# Designing a minibinder for a Wenxinia polyketide cyclase family protein

The target is a Wenxinia protein of the polyketide cyclase / dehydrase and lipid transport family, possibly a single domain of it. Its binding site is mostly helical, with contributions from nearby strands and loops.

Target sequence: MRVRLVRDFAVSPDRLWQSATDLGHLRRVCAGLVTFDDCVPREGRIAEGDRFDTVVRLFGRFPPQRYRMEVAELDDAGMRFRSEESGAGVRRWTHRLEVRPHPNGARMEETIDIDAGPATPLLALWARILYTIRGRRRARILAQGTA

Starting binder: MRRRLTRRLRASLPFLEAALSAFRAELAEEAAGEDDDSPRGRERRREAREIGDEAVDVAARLERELRRA

In silico complex, binder last:
Amino acid sequence: MRVRLVRDFAVSPDRLWQSATDLGHLRRVCAGLVTFDDCVPREGRIAEGDRFDTVVRLFGRFPPQRYRMEVAELDDAGMRFRSEESGAGVRRWTHRLEVRPHPNGARMEETIDIDAGPATPLLALWARILYTIRGRRRARILAQGTA
Amino acid sequence: MRRRLTRRLRASLPFLEAALSAFRAELAEEAAGEDDDSPRGRERRREAREIGDEAVDVAARLERELRRA
């Protein structure tokens, strides 16, 4: 099942791409929703080939769950990446992100391909909710930085 | 198999409720500073409708699986 999100940002494509690959921004946009353990660095940028065998906590309330993430492809010139993820009841979670120039700023497009067997529709709804919230938070973070 | 699916559905309800609650809180925080008729306000309402419609569809699919099993 595929979830697609598109959001426009009032910042340069380079600033949006740096935000999208920044591990500190990852934790900020996920705050209170998804918490990562220290196997995911708190700052720095992701690089192609990075692998994180981490433990995630959802909403700070649910039992910790093992989760794997791999940056399978990252193209700085094209401003796109693909991560391959699994765990926490998900057999496959492929996240693709791309940044493009767009009038008055930049456009971020994300695609999430999900396989969780019978739970796939629930995880697709979760992906839409999570990534919508992340997008709104990212816009606020970047607006503050431009001020 | 039927019991396993029912147990997973029941375990998923608090998660779904938490996710929808977080989404509503995020929208309420944003709405406090914006006009509902602005371009941002219209987009916010569209996203809320899309997520709400998807949540209804997911709930209906899960209910059918429970009745079938």

The binder lays two helices against the target's helical face, around Pro121 to Arg140, and also reaches target Arg7, Leu58, Phe59 and Phe62. All structures and binding effects here are computed predictions, not laboratory measurements. Each variant changes the binder and is compared with the incumbent, the best design so far.

## The helical face and its arginines

Is p.Leu16Ile expected to enhance or reduce affinity?

Result: It is expected to do neither, so the incumbent stays. Leu16, in the binder's first helix, rests against target Leu122 and Leu125. Isoleucine keeps only Leu122, and binder Val58 loses its own contact with that residue. A similarly sized hydrophobic side chain appears adequate.

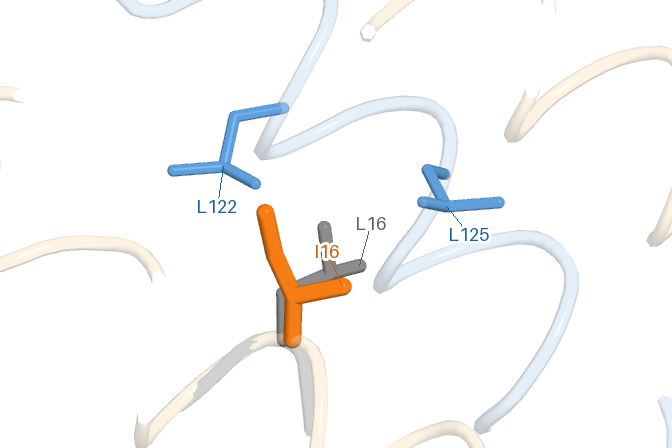
The p.Leu16Ile change, with the old side chain gray, the new one orange, and target Leu122 and Leu125 blue. Only one of the repeated predictions is pictured each time, with dashes for its possible hydrogen bonds; the description keeps to bonds found in a majority of the models.

Is the p.Arg40Asp version a better binder than the incumbent?

Result: Yes, it is predicted to be better, and it becomes the incumbent. Arg40, in the binder's second helix, has no stable partner, whereas aspartate forms a salt bridge with target Arg136. Replacing a positive charge with a negative one near this arginine probably outweighs the loss of binder Leu27's contact with it.

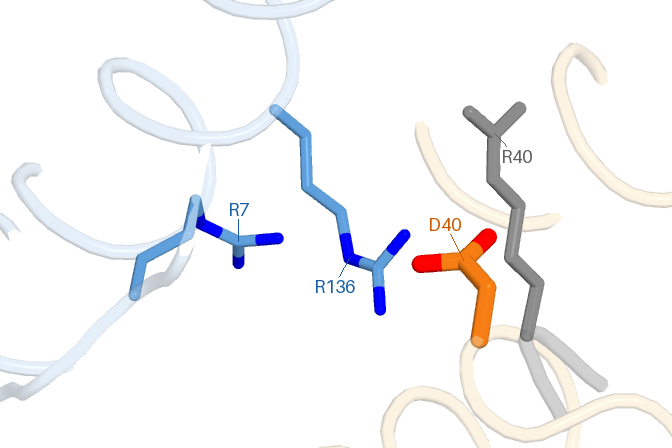
The p.Arg40Asp change beside target Arg7 and Arg136.

Does combining p.Ala18Gly, p.Arg44Tyr and p.Glu54Tyr improve binding?

Result: No, a large regression is predicted. In the incumbent, Ala18 touches target Phe59 and Phe62, Arg44 lies against target Arg136 despite their like charges, and Glu54 meets target Leu125 and pairs with Arg128. The variant cannot be placed reliably. Glycine may loosen the helix, or the tyrosines may crowd the interface, but no change is isolated.

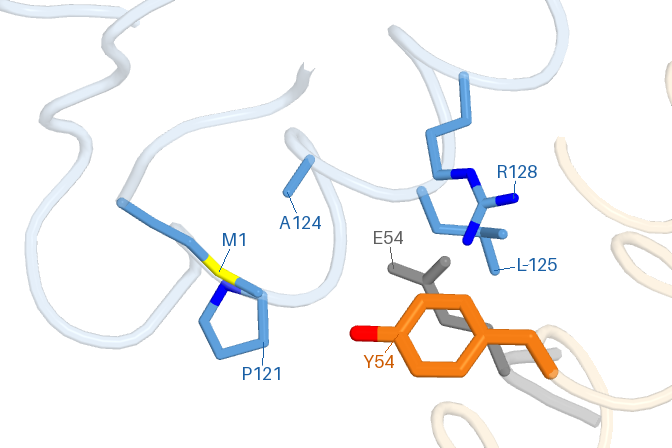
The p.Glu54Tyr change near target Ala124, Leu125 and Arg128.

What does p.Glu26Gln do to affinity?

Result: It lowers predicted affinity sharply. Glu26, in the binder's first helix, lies against target Ile133 and forms salt bridges with Arg137 and Arg140. Glutamine is similar in size but neutral, and leaves no dependable binding arrangement, which suggests that the charge matters.

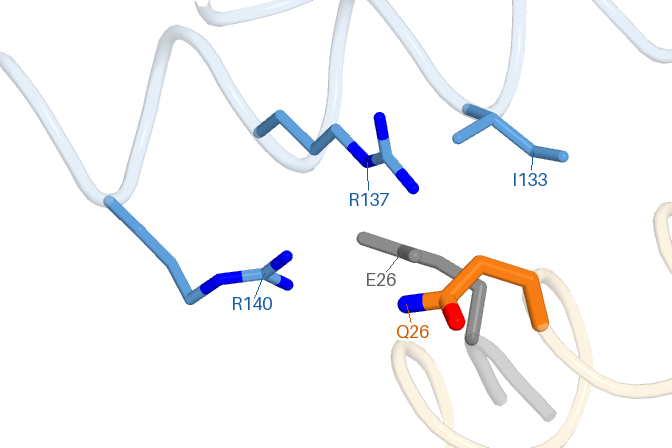
The p.Glu26Gln change, overlaid on the incumbent's pose, with target Ile133, Arg137 and Arg140.

Are p.Glu26Met and p.Glu30Trp together expected to enhance or reduce affinity?

Result: They are expected to reduce it greatly. Between them, the two glutamates pair with target Arg136, Arg137 and Arg140. Neither hydrophobic replacement can form a salt bridge, a likely reason why no convincing complex emerges. The separate cost at binder position 30 is unknown.

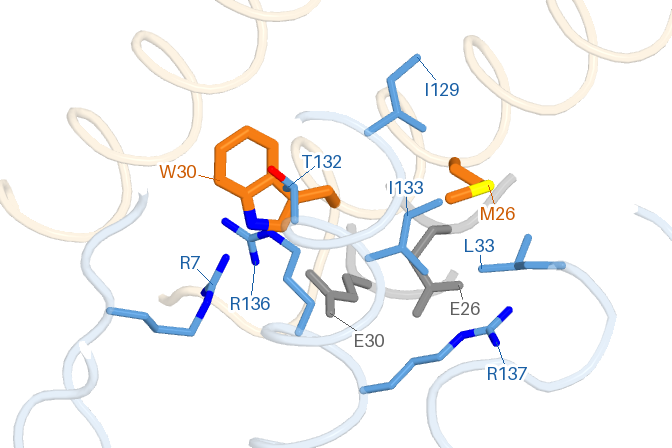
The p.Glu26Met and p.Glu30Trp changes, overlaid on the incumbent's pose, with target Ile133, Arg136 and Arg137.

## The hydrophobic patch and its surroundings

Is a variant with p.Phe15Arg, p.Asp40Leu and p.Glu47His a better binder?

Result: No, it is predicted to be far poorer. Phe15, in the binder's first helix, nestles among target Leu58, Phe59, Phe62 and Trp126. Binder Asp40 and Glu47 both pair with target Arg136, and Glu47 also with Arg7. The variant, whose placement is uncertain, puts a charge at a hydrophobic position and removes two acids; any of these could hurt.

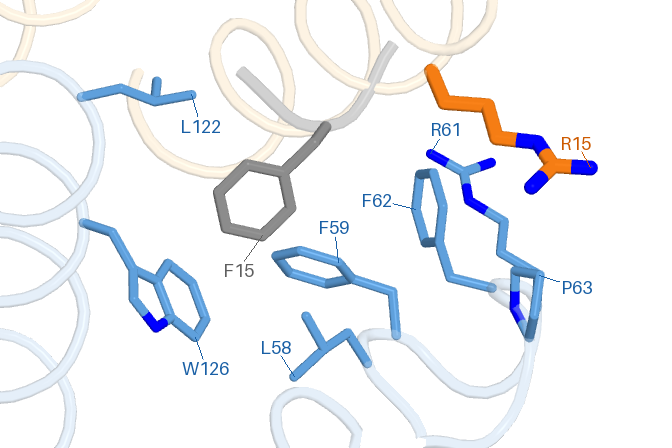
The p.Phe15Arg change, overlaid on the incumbent's pose, with target Leu58, Phe59, Phe62 and Trp126.

Does combining p.Ser12Met, p.Ala18Val and p.Glu54Gln improve binding?

Result: No; predicted binding is neither better nor worse, and the changes are not kept. Binder Ser12 only grazes target Leu122, while methionine reaches Ala119, Leu122 and Leu123. Binder Val18 keeps target Phe59, but positions 18 and 14 both lose Phe62. Binder Gln54 trades its salt bridge for hydrogen bonds to target Arg128 and the Ala124 backbone, and binder Glu50 takes over the pairing with Arg128. Gains and losses may cancel.

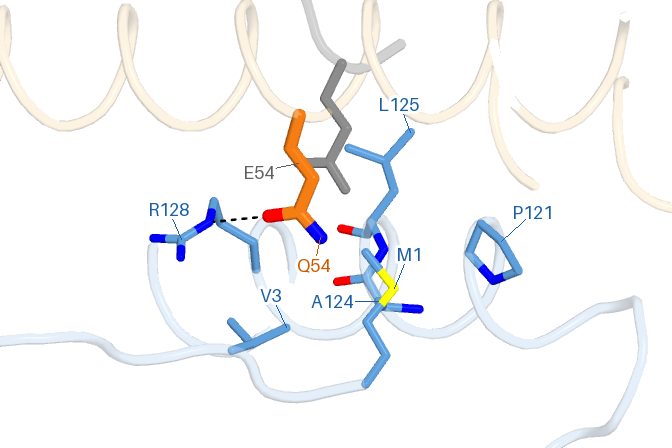
The p.Glu54Gln change near target Ala124, Leu125 and Arg128.

What do p.Phe15Thr, p.Leu20Val and p.Glu50Arg do to affinity?

Result: They lower computed affinity greatly. In the incumbent, Leu20 only brushes target Ile129 and Glu50 has no lasting contact, while Phe15 occupies the aromatic patch. Small, polar threonine is therefore a plausible culprit, although the variant gives no trustworthy structure and the effects cannot be separated.

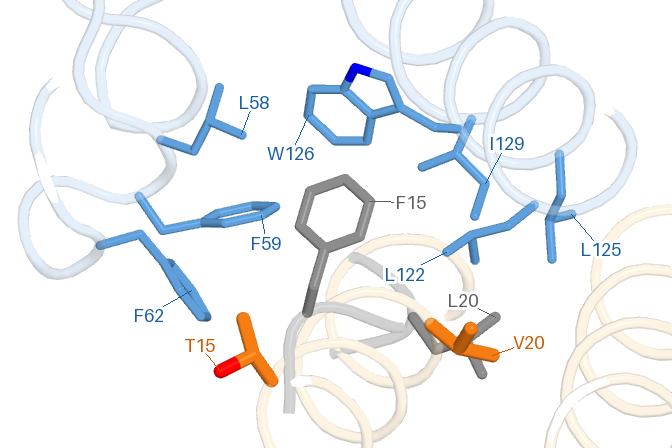
The p.Phe15Thr and p.Leu20Val changes, overlaid on the incumbent's pose, with target Phe59, Trp126 and Ile129.

Is the version with p.Phe15Leu, p.Phe23Ser and p.Ile51Met a better binder?

Result: No, it is modelled as much poorer. Besides Phe15, this alters binder Phe23, which touches target Ile133, and binder Ile51, which meets target Arg128 and Ile129. The new contacts cannot be established. Disturbing hydrophobic packing on both helices at once may be too much.

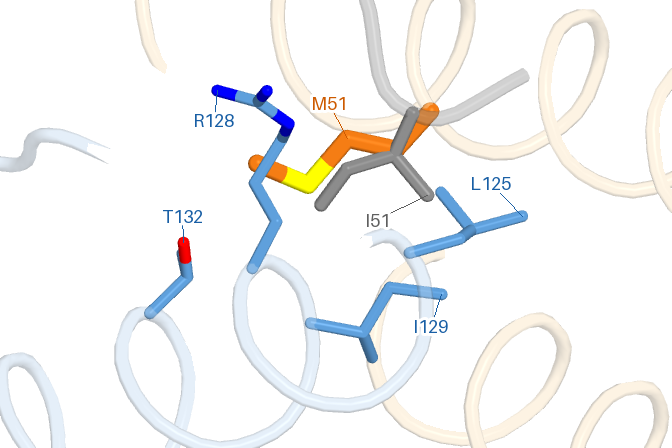
The p.Ile51Met change near target Arg128, Ile129 and Thr132.

Is p.Leu16His expected to enhance or reduce affinity?

Result: It is expected to reduce it severely. Leucine sits against target Leu122 and Leu125, whereas with histidine the binder finds no clear seat. Since isoleucine is tolerated, the likely problem is a polar ring against a nonpolar surface.

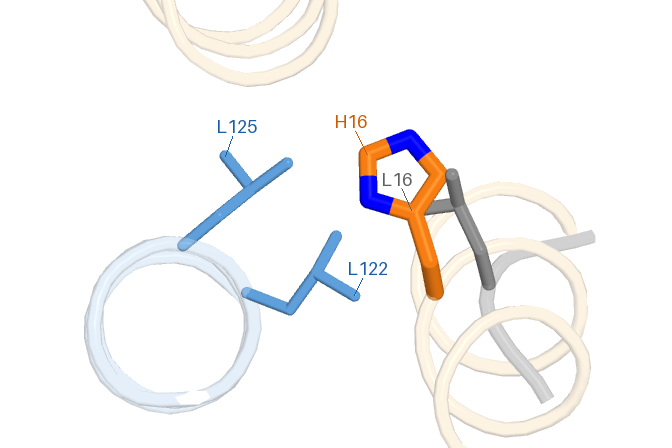
The p.Leu16His change beside target Leu122 and Leu125.

Does p.Ser12Met alone improve binding?

Result: No; predicted binding is about the same, so serine stays. Methionine turns a glancing contact with target Leu122 into packing against Ala119 and Leu122, and binder Ile51 gains target Thr132. Extra contact does not necessarily bring a benefit.

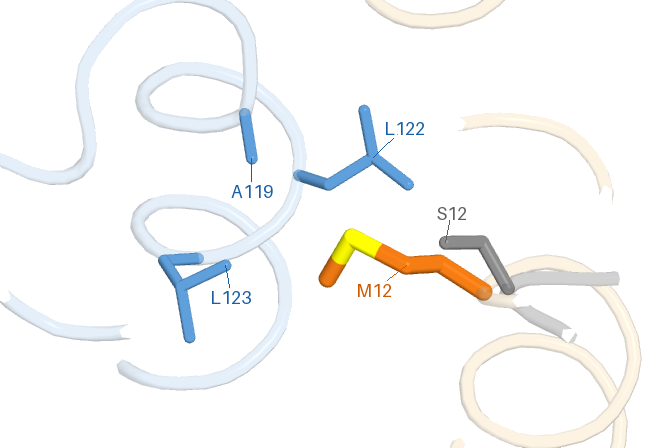
The p.Ser12Met change near target Ala119, Leu122 and Leu123.

What do p.Phe15Met and p.Glu50Asp do to affinity?

Result: They lower predicted affinity. Methionine keeps target Leu58 and Phe62 but loses Phe59 and Trp126, and binder Leu16 loses target Leu122. Neither acid at binder position 50 makes a steady contact. A flexible chain probably covers the patch less well than an aromatic ring, though that change is not tested alone.

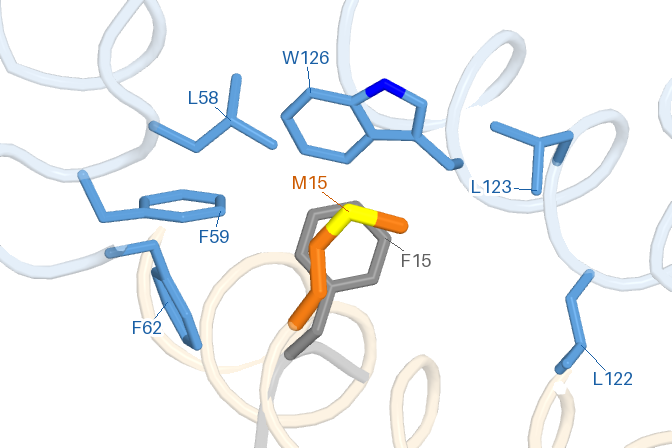
The p.Phe15Met change among target Leu58, Phe59, Phe62 and Trp126.

## The leucine pair and the salt bridges

Are p.Leu16His, p.Ala18Val and p.Glu47Tyr together expected to enhance or reduce affinity?

Result: They are expected to reduce it greatly. The original residues meet, respectively, the target's leucine pair, its Phe59 and Phe62, and its Arg7, Thr132 and Arg136. No reliable complex is obtained for the variant. Binder His16 alone has a similar effect, so little can be inferred about the other changes.

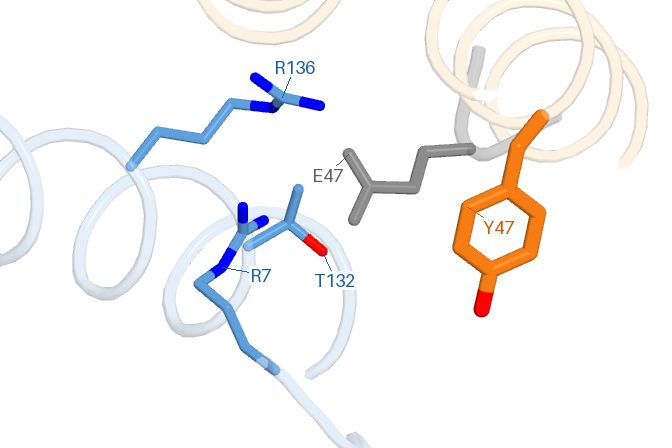
The p.Glu47Tyr change, overlaid on the incumbent's pose, with target Arg7, Thr132 and Arg136.

Is a variant with p.Leu16Ser, p.Glu30Pro and p.Arg44Ala a better binder?

Result: No, it is predicted to be far poorer, and its position on the target is unresolved. Serine removes the hydrophobic partner of target Leu122 and Leu125. Proline removes the acid paired with target Arg136 and Arg140 and may distort the first helix. Alanine might ease repulsion with Arg136, but any such benefit is hidden.

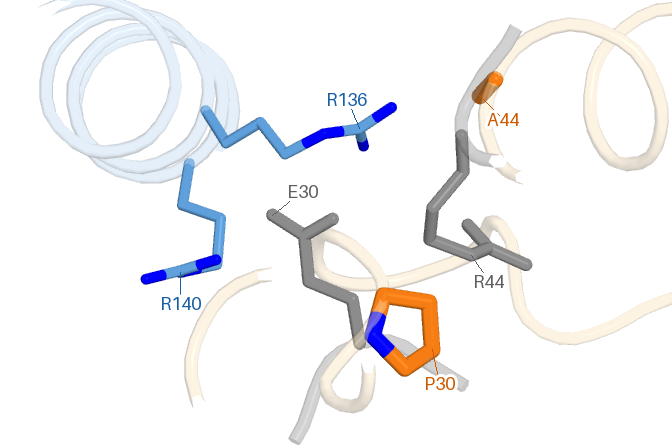
The p.Glu30Pro and p.Arg44Ala changes, overlaid on the incumbent's pose, with target Arg136 and Arg140.

Does pairing p.Glu26Gln with p.Glu54Gln improve binding?

Result: No, it gives a large computed regression. The changes neutralize the partner of target Arg137 and Arg140 and the partner of target Arg128, and no credible bound structure results. Losing binder Glu26 is damaging enough alone, so Gln54 need not be at fault.

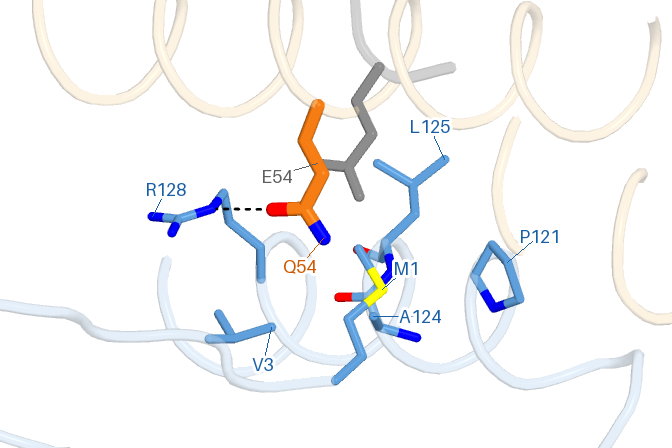
The p.Glu54Gln change with target Pro121, Ala124, Leu125 and Arg128.

## The edges of the interface

What do p.Ser12Met and p.Pro14Arg do to affinity?

Result: They raise predicted affinity, and both join Asp40 in the new incumbent. Methionine again reaches target Ala119 and Leu122, while arginine only skims target Phe62, against which proline rests. Since p.Ser12Met alone is neutral, the gain seems to need binder Arg14, by itself or with Met12. The contacts do not explain why.

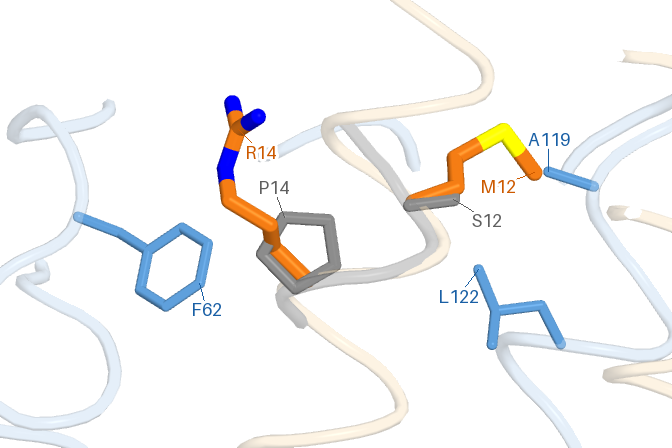
The p.Ser12Met and p.Pro14Arg changes near target Phe62, Ala119 and Leu122.

Are p.Leu20Gln and p.Glu47Asp expected to enhance or reduce affinity?

Result: They are expected to do neither, and are not kept. Binder position 20 only brushes target Ile129 with either residue. The shorter aspartate loses the salt bridges to target Arg7 and Arg136 and touches Thr132, while binder Leu16 loses target Leu125. Those bridges seem dispensable here, perhaps because other binder acids still engage Arg136.

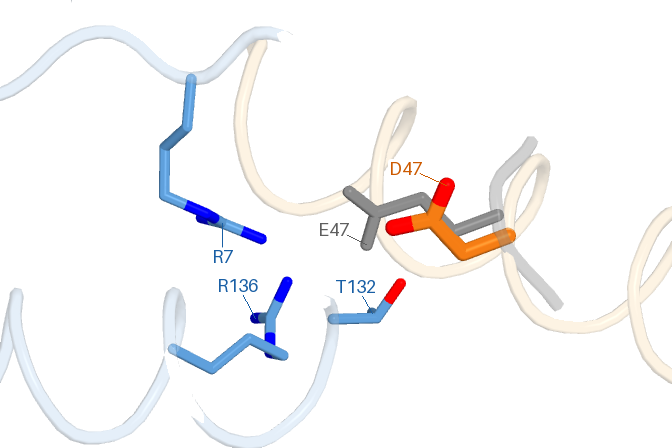
The p.Glu47Asp change near target Arg7, Thr132 and Arg136.

Is the version with p.Ser21Gly, p.Glu54Gln and p.Arg61Leu a better binder?

Result: Yes, it is predicted to be better, and all three changes are kept. Binder position 21 has no stable contact before or after. Binder Gln54 stays against target Leu125 but gives up the salt bridge with Arg128. Binder Leu61 settles against target Pro121, where the incumbent's arginine has no steady hold. This nonpolar contact may help, but no single change can be credited.

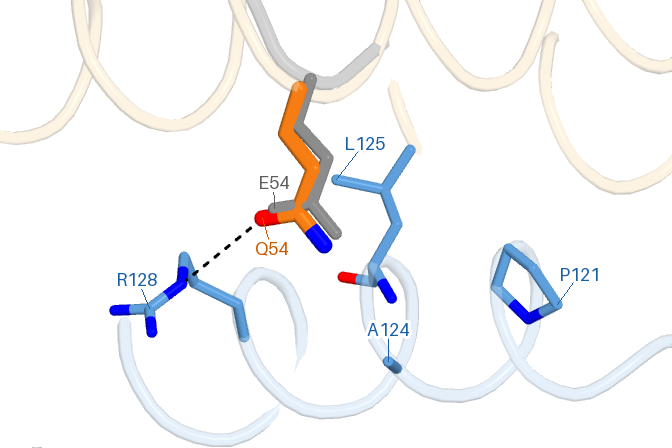
The p.Glu54Gln change beside target Pro121, Ala124, Leu125 and Arg128.

## The whole interface

The best design carries p.Ser12Met, p.Pro14Arg, p.Ser21Gly, p.Arg40Asp, p.Glu54Gln and p.Arg61Leu. It is predicted to bind far better than the starting design, and its interface is modelled with confidence.

Final binder: MRRRLTRRLRAMLRFLEAALGAFRAELAEEAAGEDDDSPDGRERRREAREIGDQAVDVAALLERELRRA

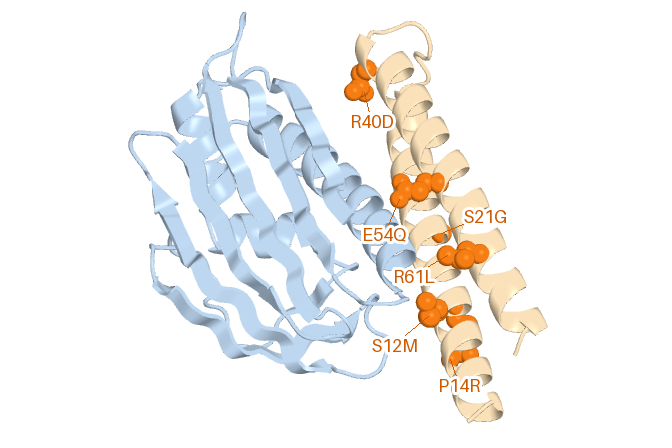
The final complex, with the target pale blue, the binder pale orange, and side chains that differ from the start as orange spheres.

The predictions favor a binder that combines hydrophobic packing with well-placed acids. They prefer phenylalanine at binder position 15, against target Leu58, Phe59, Phe62 and Trp126, and leucine or isoleucine at 16, against target Leu122. Binder Ala18, Ala19, Phe23, Ile51 and Val58 complete this surface, though none is tested alone.

Opposite target Arg136, Arg137 and Arg140, the predictions favor negative charge. The evidence is clearest for binder Glu26 and Asp40, with Glu30 supported by its contacts and by combined changes. The salt bridges from binder positions 47 and 54 appear more negotiable. At the edges, binder Met12 with Arg14 is favored as a pair, and Leu61 in company with Gly21 and Gln54.

The predictions argue against neutralizing binder Glu26 or putting a polar residue at position 16. They also counsel against replacing Phe15, since every variant that does so, always alongside other changes, has weaker predicted binding.